# Reading a nanobody interface with a Sphingomonas DUF4019 protein

Target, a DUF4019 domain-containing protein from Sphingomonas sp. Leaf339 (possibly one domain of it): MTVRYEVMSLAGVAALLIAGPAAAEPGQYAGALKKMLSETAAGNCPADLMGDRLLAACKEQLPRMRTALVAEGPIKTMTFATAVGQGEERIETYDVTFTKGTTAKWQIGIFQNRKFQVTYSNG

Starting binder, a 118-residue nanobody: QVQLQESGGGLVQAGGSLRLSCAASGTISDIFAMGWYRQAPGKEREFVATILRIGITNYADSVKGRFTISRDNAKNTVYLQMNSLKPEDTAVYYCAVWLTTIGSPAYWGQGTQVTVSS

Structure prediction before any mutation:
Amino acid sequence: MTVRYEVMSLAGVAALLIAGPAAAEPGQYAGALKKMLSETAAGNCPADLMGDRLLAACKEQLPRMRTALVAEGPIKTMTFATAVGQGEERIETYDVTFTKGTTAKWQIGIFQNRKFQVTYSNG
Amino acid sequence: QVQLQESGGGLVQAGGSLRLSCAASGTISDIFAMGWYRQAPGKEREFVATILRIGITNYADSVKGRFTISRDNAKNTVYLQMNSLKPEDTAVYYCAVWLTTIGSPAYWGQGTQVTVSS
């Protein structure tokens, strides 16, 4: 499968890759992120959403994450901000506002074998 | 324990360039992600850029197109190439490390000053 024909100009190939609308449904992971944060605040790591490494990391960090998330209160809003990566390497960023008034960016992605491999915060 | 050593900060004229480095050392086997934050006087620390072990990058809108993050996994070192610098980029820049695929950064560097004069 060759992507180059002369053609064109070289810029045309890059534009096609960026303009792939089938890959870009915004906000695909919002429900999963909401469930992960809510369950972690309640003291549970949702094994149906988390791949093996993420699940193990969640269980190891659970007391600290629960304490931090409970201090923020329930999620007030969750808004899709951007996505990076393609296919199974896609990571979505959400602006999450909590009832105590703080907002933090959370990332969720690398969806493989029907489970997420990463869920982290930039703060 | 992980130690982070930043370098490369300094004084530069607007429009200039700087390259920051941050080397992680200590008891580390696998760093999930590395990144940069900055804090200007009187302001909250803000996100600048991250790069995951697998090479996926993310940038704050204010630096997209001007800054490039990269990492050398063999050296556990992250770099920030800062081009087209503006006075508003003046801040202390902090290196941050995520050891696991969940949660917030586990370790922070001491910071390096970047000052952009007009």

The target site combines a helical patch (R53, L54, A57, C58, Q61, M65) with strands carrying V84, I91, T93, Q107 and Q117 through N122. Initially, the binder's CDR3 loop meets the helical patch and hydrogen-bonds along target T119 and S121. CDR2 lies against target V84, E89 and I91, F32 of CDR1 touches target V118 and Y120, and framework residues Y37 and F47 meet target N122.

Numbering is sequential along each chain, with no antibody scheme. All structures and binding verdicts here are computed, and no experiment supports them. Each step mutates the parent sequence, meaning the best binder so far, and is compared with it.

## Step 1: T101P

Q: What does T101P in CDR3 do to predicted binding?

A: Predicted binding is stronger, and the mutation is kept. Threonine packs against target V118 and forms a backbone hydrogen bond with T119. Proline retains both and also reaches target R53, L54 and A57. Its compact ring probably fits between helix and strand while stiffening the loop.

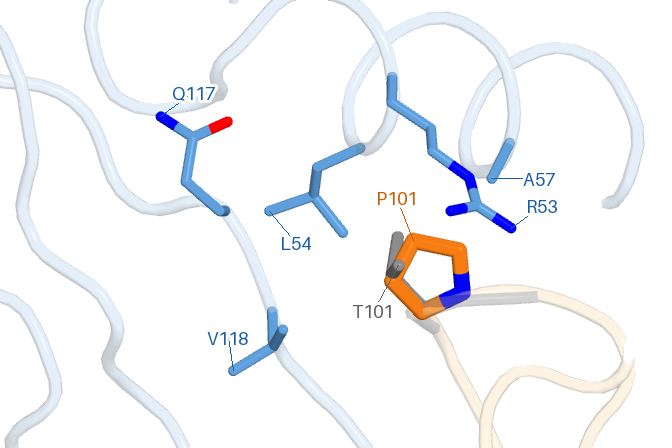
T101P, with the old side chain in gray, the new one in orange, and target R53, L54, A57, Q117 and V118 in blue. Only one of the repeated predictions is pictured each time, with dashes for its possible hydrogen bonds; the text goes by what most predictions agree on, which may be fewer bonds.

## Step 2: I54V

Q: How does I54V in CDR2 compare with the parent sequence?

A: It is a poorer predicted binder and is dropped. Isoleucine only grazes target I110, and valine, one carbon smaller, has no stable contact. A new salt bridge between binder D30 and target R53 does not compensate. The lost nonpolar touch may matter, though it is thin evidence.

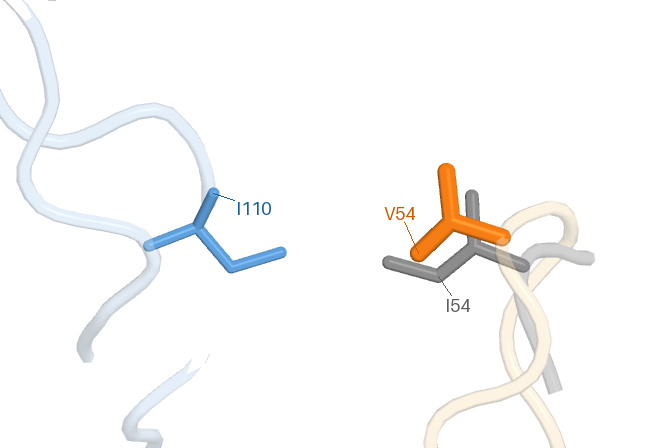
I54V beside target I110.

## Step 3: I56H

Q: What follows from I56H, also in CDR2?

A: The variant is far inferior by the score and is set aside. Isoleucine rests against target I91 in the parent sequence, whereas histidine yields no reliable placement of the binder. A polar ring plausibly suits this aliphatic surface poorly.

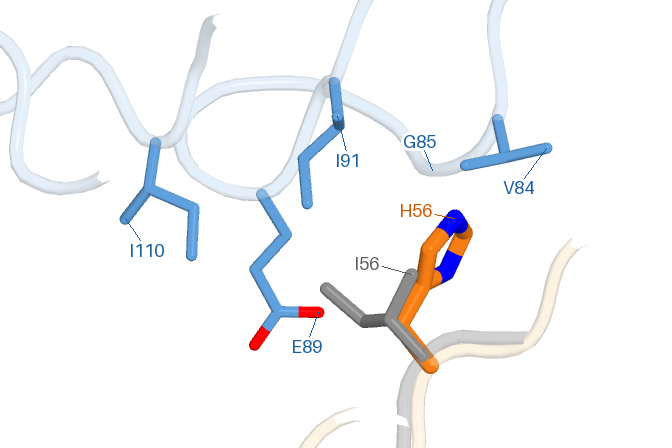
I56H laid onto the earlier design's pose, near target V84, E89, I91 and I110.

## Step 4: P105S

Q: How does P105S in CDR3 fare?

A: It is predicted to bind much more weakly, so proline stays. Proline merely brushes target R64 and S121, yet with serine the binding arrangement becomes uncertain. Such light contact does not explain the loss; the ring may instead hold CDR3 in shape.

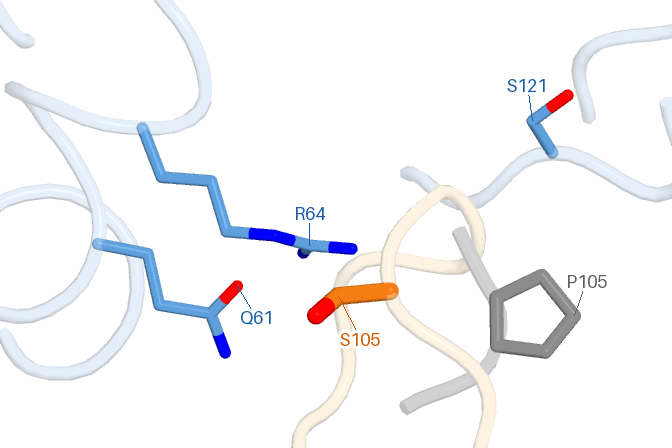
P105S superimposed on the earlier design's pose, with target Q61, R64 and S121.

## Step 5: P101L

Q: What is the effect of P101L in CDR3?

A: Predicted binding is far weaker, and P101 remains. Proline lies against target R53, L54, A57 and V118 and keeps the backbone bond to T119, while leucine gives no dependable model of the complex. Since both threonine and proline are accommodated, the position probably needs a compact residue, and leucine may reach too far.

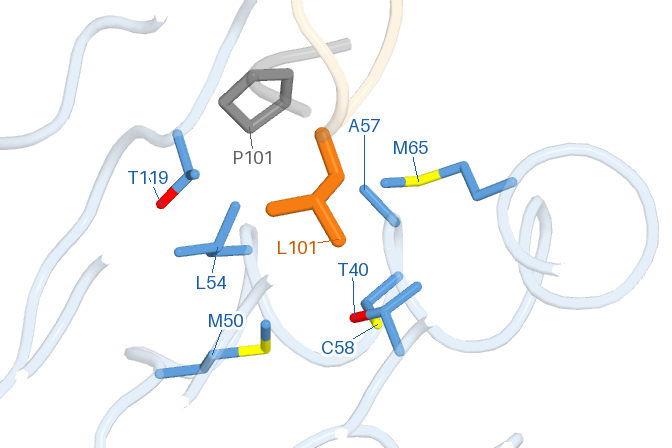
P101L placed on the earlier design's pose, among target M50, L54, A57, C58 and T119.

## Step 6: W98Q

Q: Where does W98Q in CDR3 leave the design?

A: It is a much poorer predicted binder and is discarded. Tryptophan packs against target Y120 and hydrogen-bonds to the backbone of S121. With glutamine, the binder cannot be positioned with confidence. An amide can donate a hydrogen bond, but probably cannot replace the broad aromatic face.

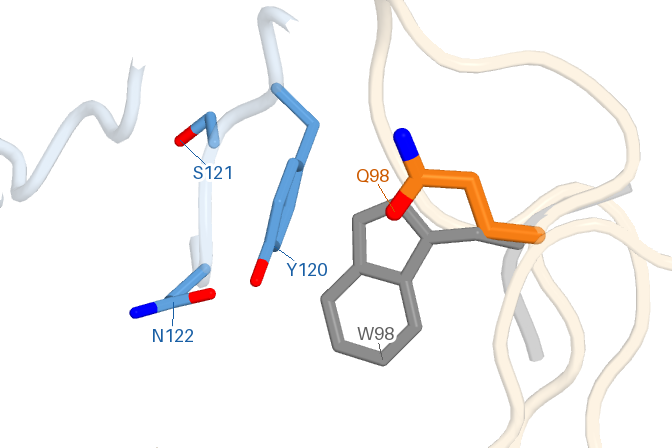
W98Q with target Y120, S121 and N122.

## Step 7: W98A

Q: What happens with W98A at the same position?

A: The variant is inferior by the score, though less so than W98Q, and tryptophan stays. Alanine still touches target Y120, now joined by binder A33, but the bond to S121 is gone. Tryptophan seems to serve best by combining packing with hydrogen bonding. A small nonpolar group may disturb this spot less than a flexible polar one.

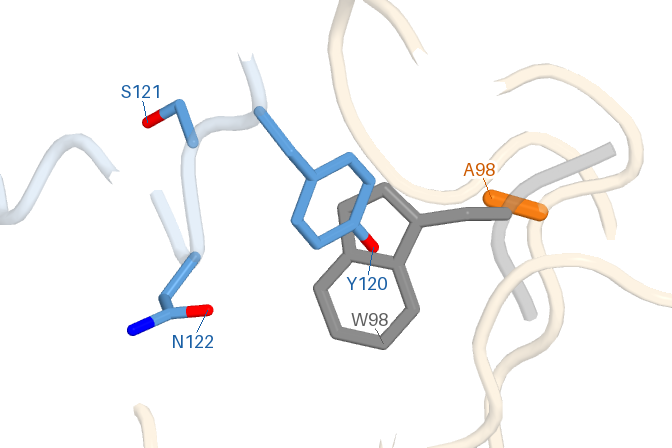
W98A with target Y120, S121 and N122.

## Step 8: I28T

Q: How does I28T in CDR1 affect the prediction?

A: The variant is predicted to bind more tightly and becomes the parent sequence, alongside T101P. Neither isoleucine nor threonine makes a lasting contact with the target, although binder W98 gains packing against target N122. Any benefit is presumably indirect, perhaps through loop shape; the contacts do not establish a cause.

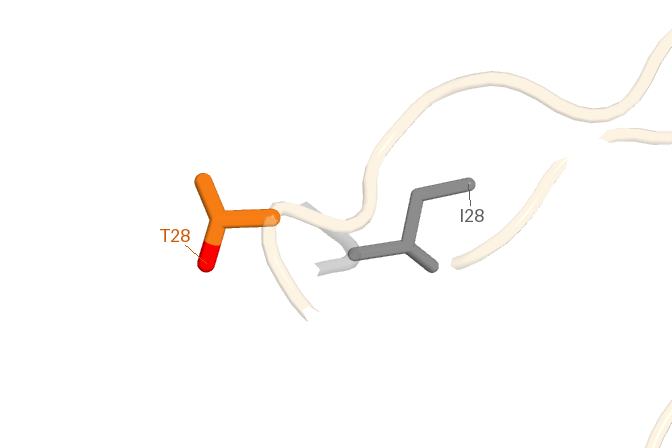
I28T, with the old binder laid onto the new pose and no target residue close enough to draw.

## Step 9: I102A

Q: What does I102A in CDR3 change?

A: Predicted binding is much weaker, so isoleucine is retained. It nestles among target L54, A57, C58, Q61 and M65, whereas alanine packs only against A57 and makes a backbone hydrogen bond to Q61. Binder I56 also loses target E89, and binder W98 loses target N122. Underfilling this largely hydrophobic pocket appears to loosen the wider interface.

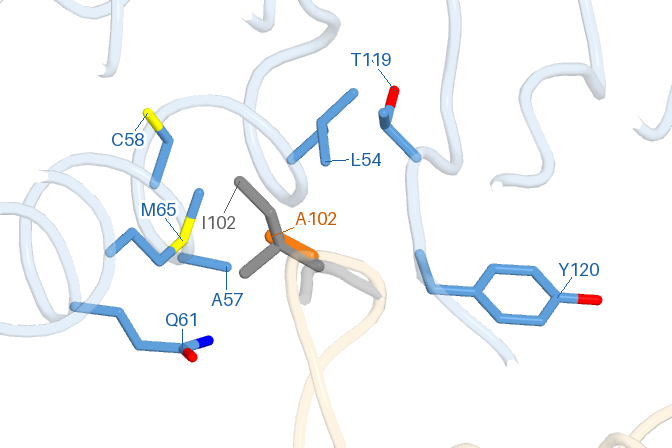
I102A with target L54, A57, C58, Q61 and M65.

## Step 10: G103I

Q: How does the neighboring mutation G103I turn out?

A: It is far inferior by the score and is not kept. Glycine forms backbone hydrogen bonds with target T119 and S121, much as paired strands do. Isoleucine leaves the complex without a trustworthy arrangement. Its branched side chain probably prevents the backbones from approaching so closely.

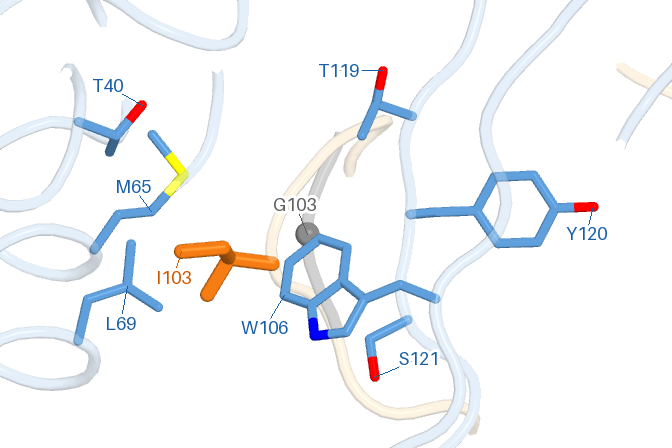
G103I with target M65, W106, T119, Y120 and S121.

## Step 11: P105N

Q: What comes of P105N in CDR3?

A: This is a far poorer predicted binder, and proline again stays. In the current parent sequence it only skims target S121, but asparagine, like serine, leaves the binder's placement unresolved. Both results fit the idea that proline's restricted backbone positions the nearby contact residues.

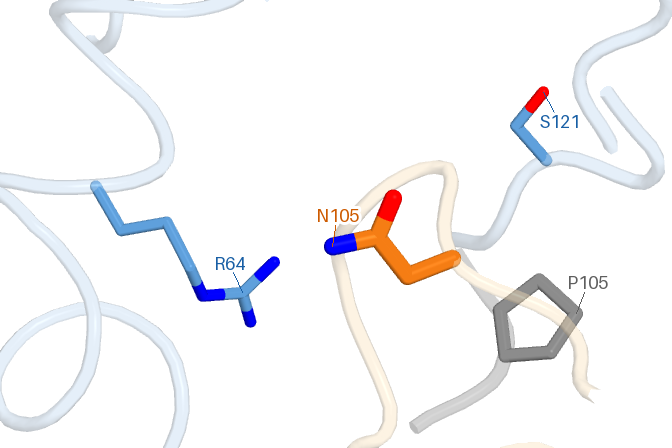
P105N with target R64 and S121.

## Step 12: L52V

Q: How does the design respond to L52V in CDR2?

A: It is predicted to bind far more weakly, and L52 is retained. Leucine leans on target Y120, while valine produces no convincing docked structure. Valine is also hydrophobic, but it is shorter and branches nearer the backbone, so reach and shape probably matter here.

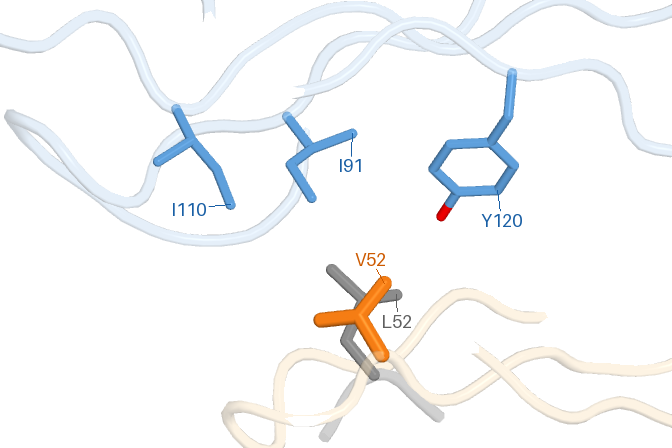
L52V with target I91, I110 and Y120.

## Step 13: R53T

Q: What is the result of R53T in the binder's CDR2?

A: Predicted binding is weaker, so arginine stays. Binder R53 sits near the target's own R53, bringing positive charges together, and threonine has no persistent target contact. Removing a repulsion would ordinarily be expected to help, so the contacts leave this result unexplained.

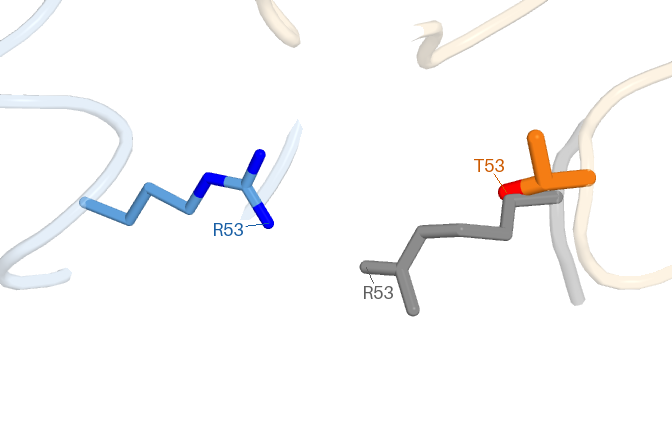
Binder mutation R53T beside target R53.

## Step 14: N58F

Q: How does N58F in CDR2 measure up?

A: It is inferior by the score and is dropped. Asparagine hydrogen-bonds to target T93, and phenylalanine trades that bond for packing against V84, I91 and Q107. Binder I56 loses target E89, and binder W98 loses target N122. The added bulk apparently cannot repay the lost polar partnership and may displace its neighbors.

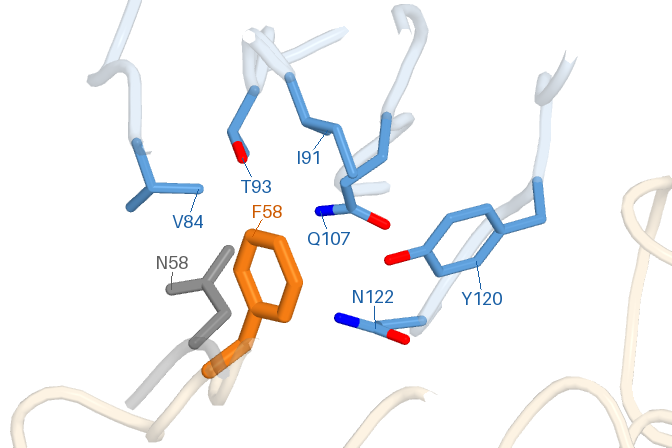
N58F with target V84, I91, T93, Q107 and Y120.

## Step 15: N58Q

Q: How does N58Q in CDR2 measure up?

A: It is a far better predicted binder and is kept. Glutamine preserves the hydrogen bond to target T93, adds one to Y120, and packs against V84 and Q107, although binder W98 stops packing on target Y120. The extra methylene probably gives the amide enough reach to combine packing with the polar bonding that phenylalanine cannot offer.

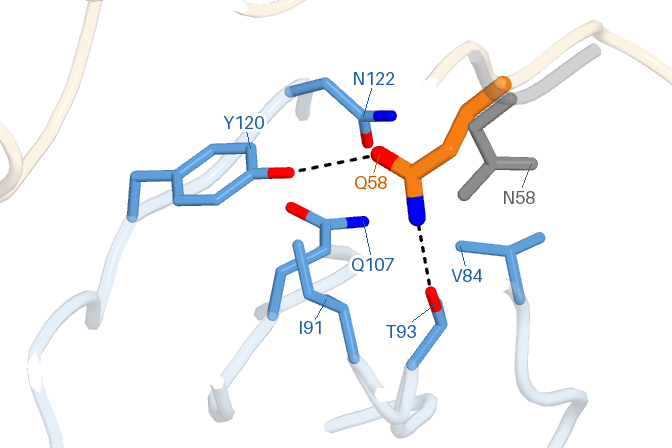
N58Q with target V84, I91, T93, Q107 and Y120.

## The resulting design

The best design overall carries I28T/N58Q/T101P. It is predicted to bind much more tightly than the starting nanobody, and its interface is modelled with confidence.

Final sequence: QVQLQESGGGLVQAGGSLRLSCAASGTTSDIFAMGWYRQAPGKEREFVATILRIGITQYADSVKGRFTISRDNAKNTVYLQMNSLKPEDTAVYYCAVWLTPIGSPAYWGQGTQVTVSS

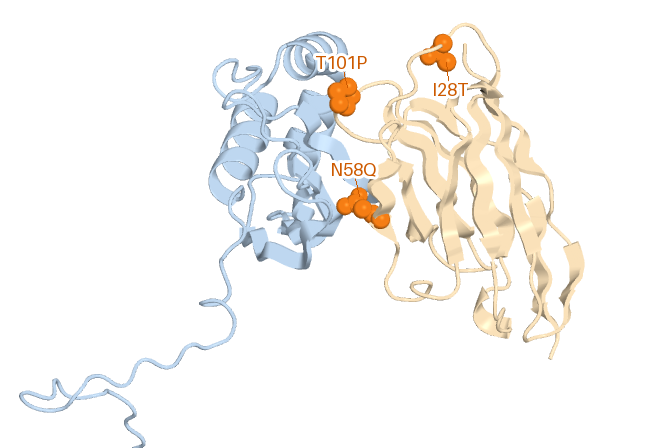
The whole final complex, with the target in pale blue, the binder in pale orange and the side chains that differ from the start as orange spheres.

## What this target wants from a binder

In CDR3, the predictions favor a compact proline at 101 between target helix and strand, isoleucine at 102 to fill the pocket around target L54, C58 and M65, and glycine at 103 for backbone pairing with target T119 and S121. They also favor W98, which bonds to the target S121 backbone, and P105, probably for loop shape.

In CDR2, they favor aliphatic L52 against target Y120, I56 against target I91, and glutamine at 58 to link target T93 and Y120. Binder I54, R53 and T28 are preferred to the alternatives tried, for less evident reasons. Binder F32, Y37, F47 and T100 also contact the target in the final model, but their preferences are untested.

The predictions argue against shortening binder positions 52, 54, 98 or 102, adding bulk at 101 or 103, putting histidine at 56 or phenylalanine at 58, and replacing P105 with a small polar residue.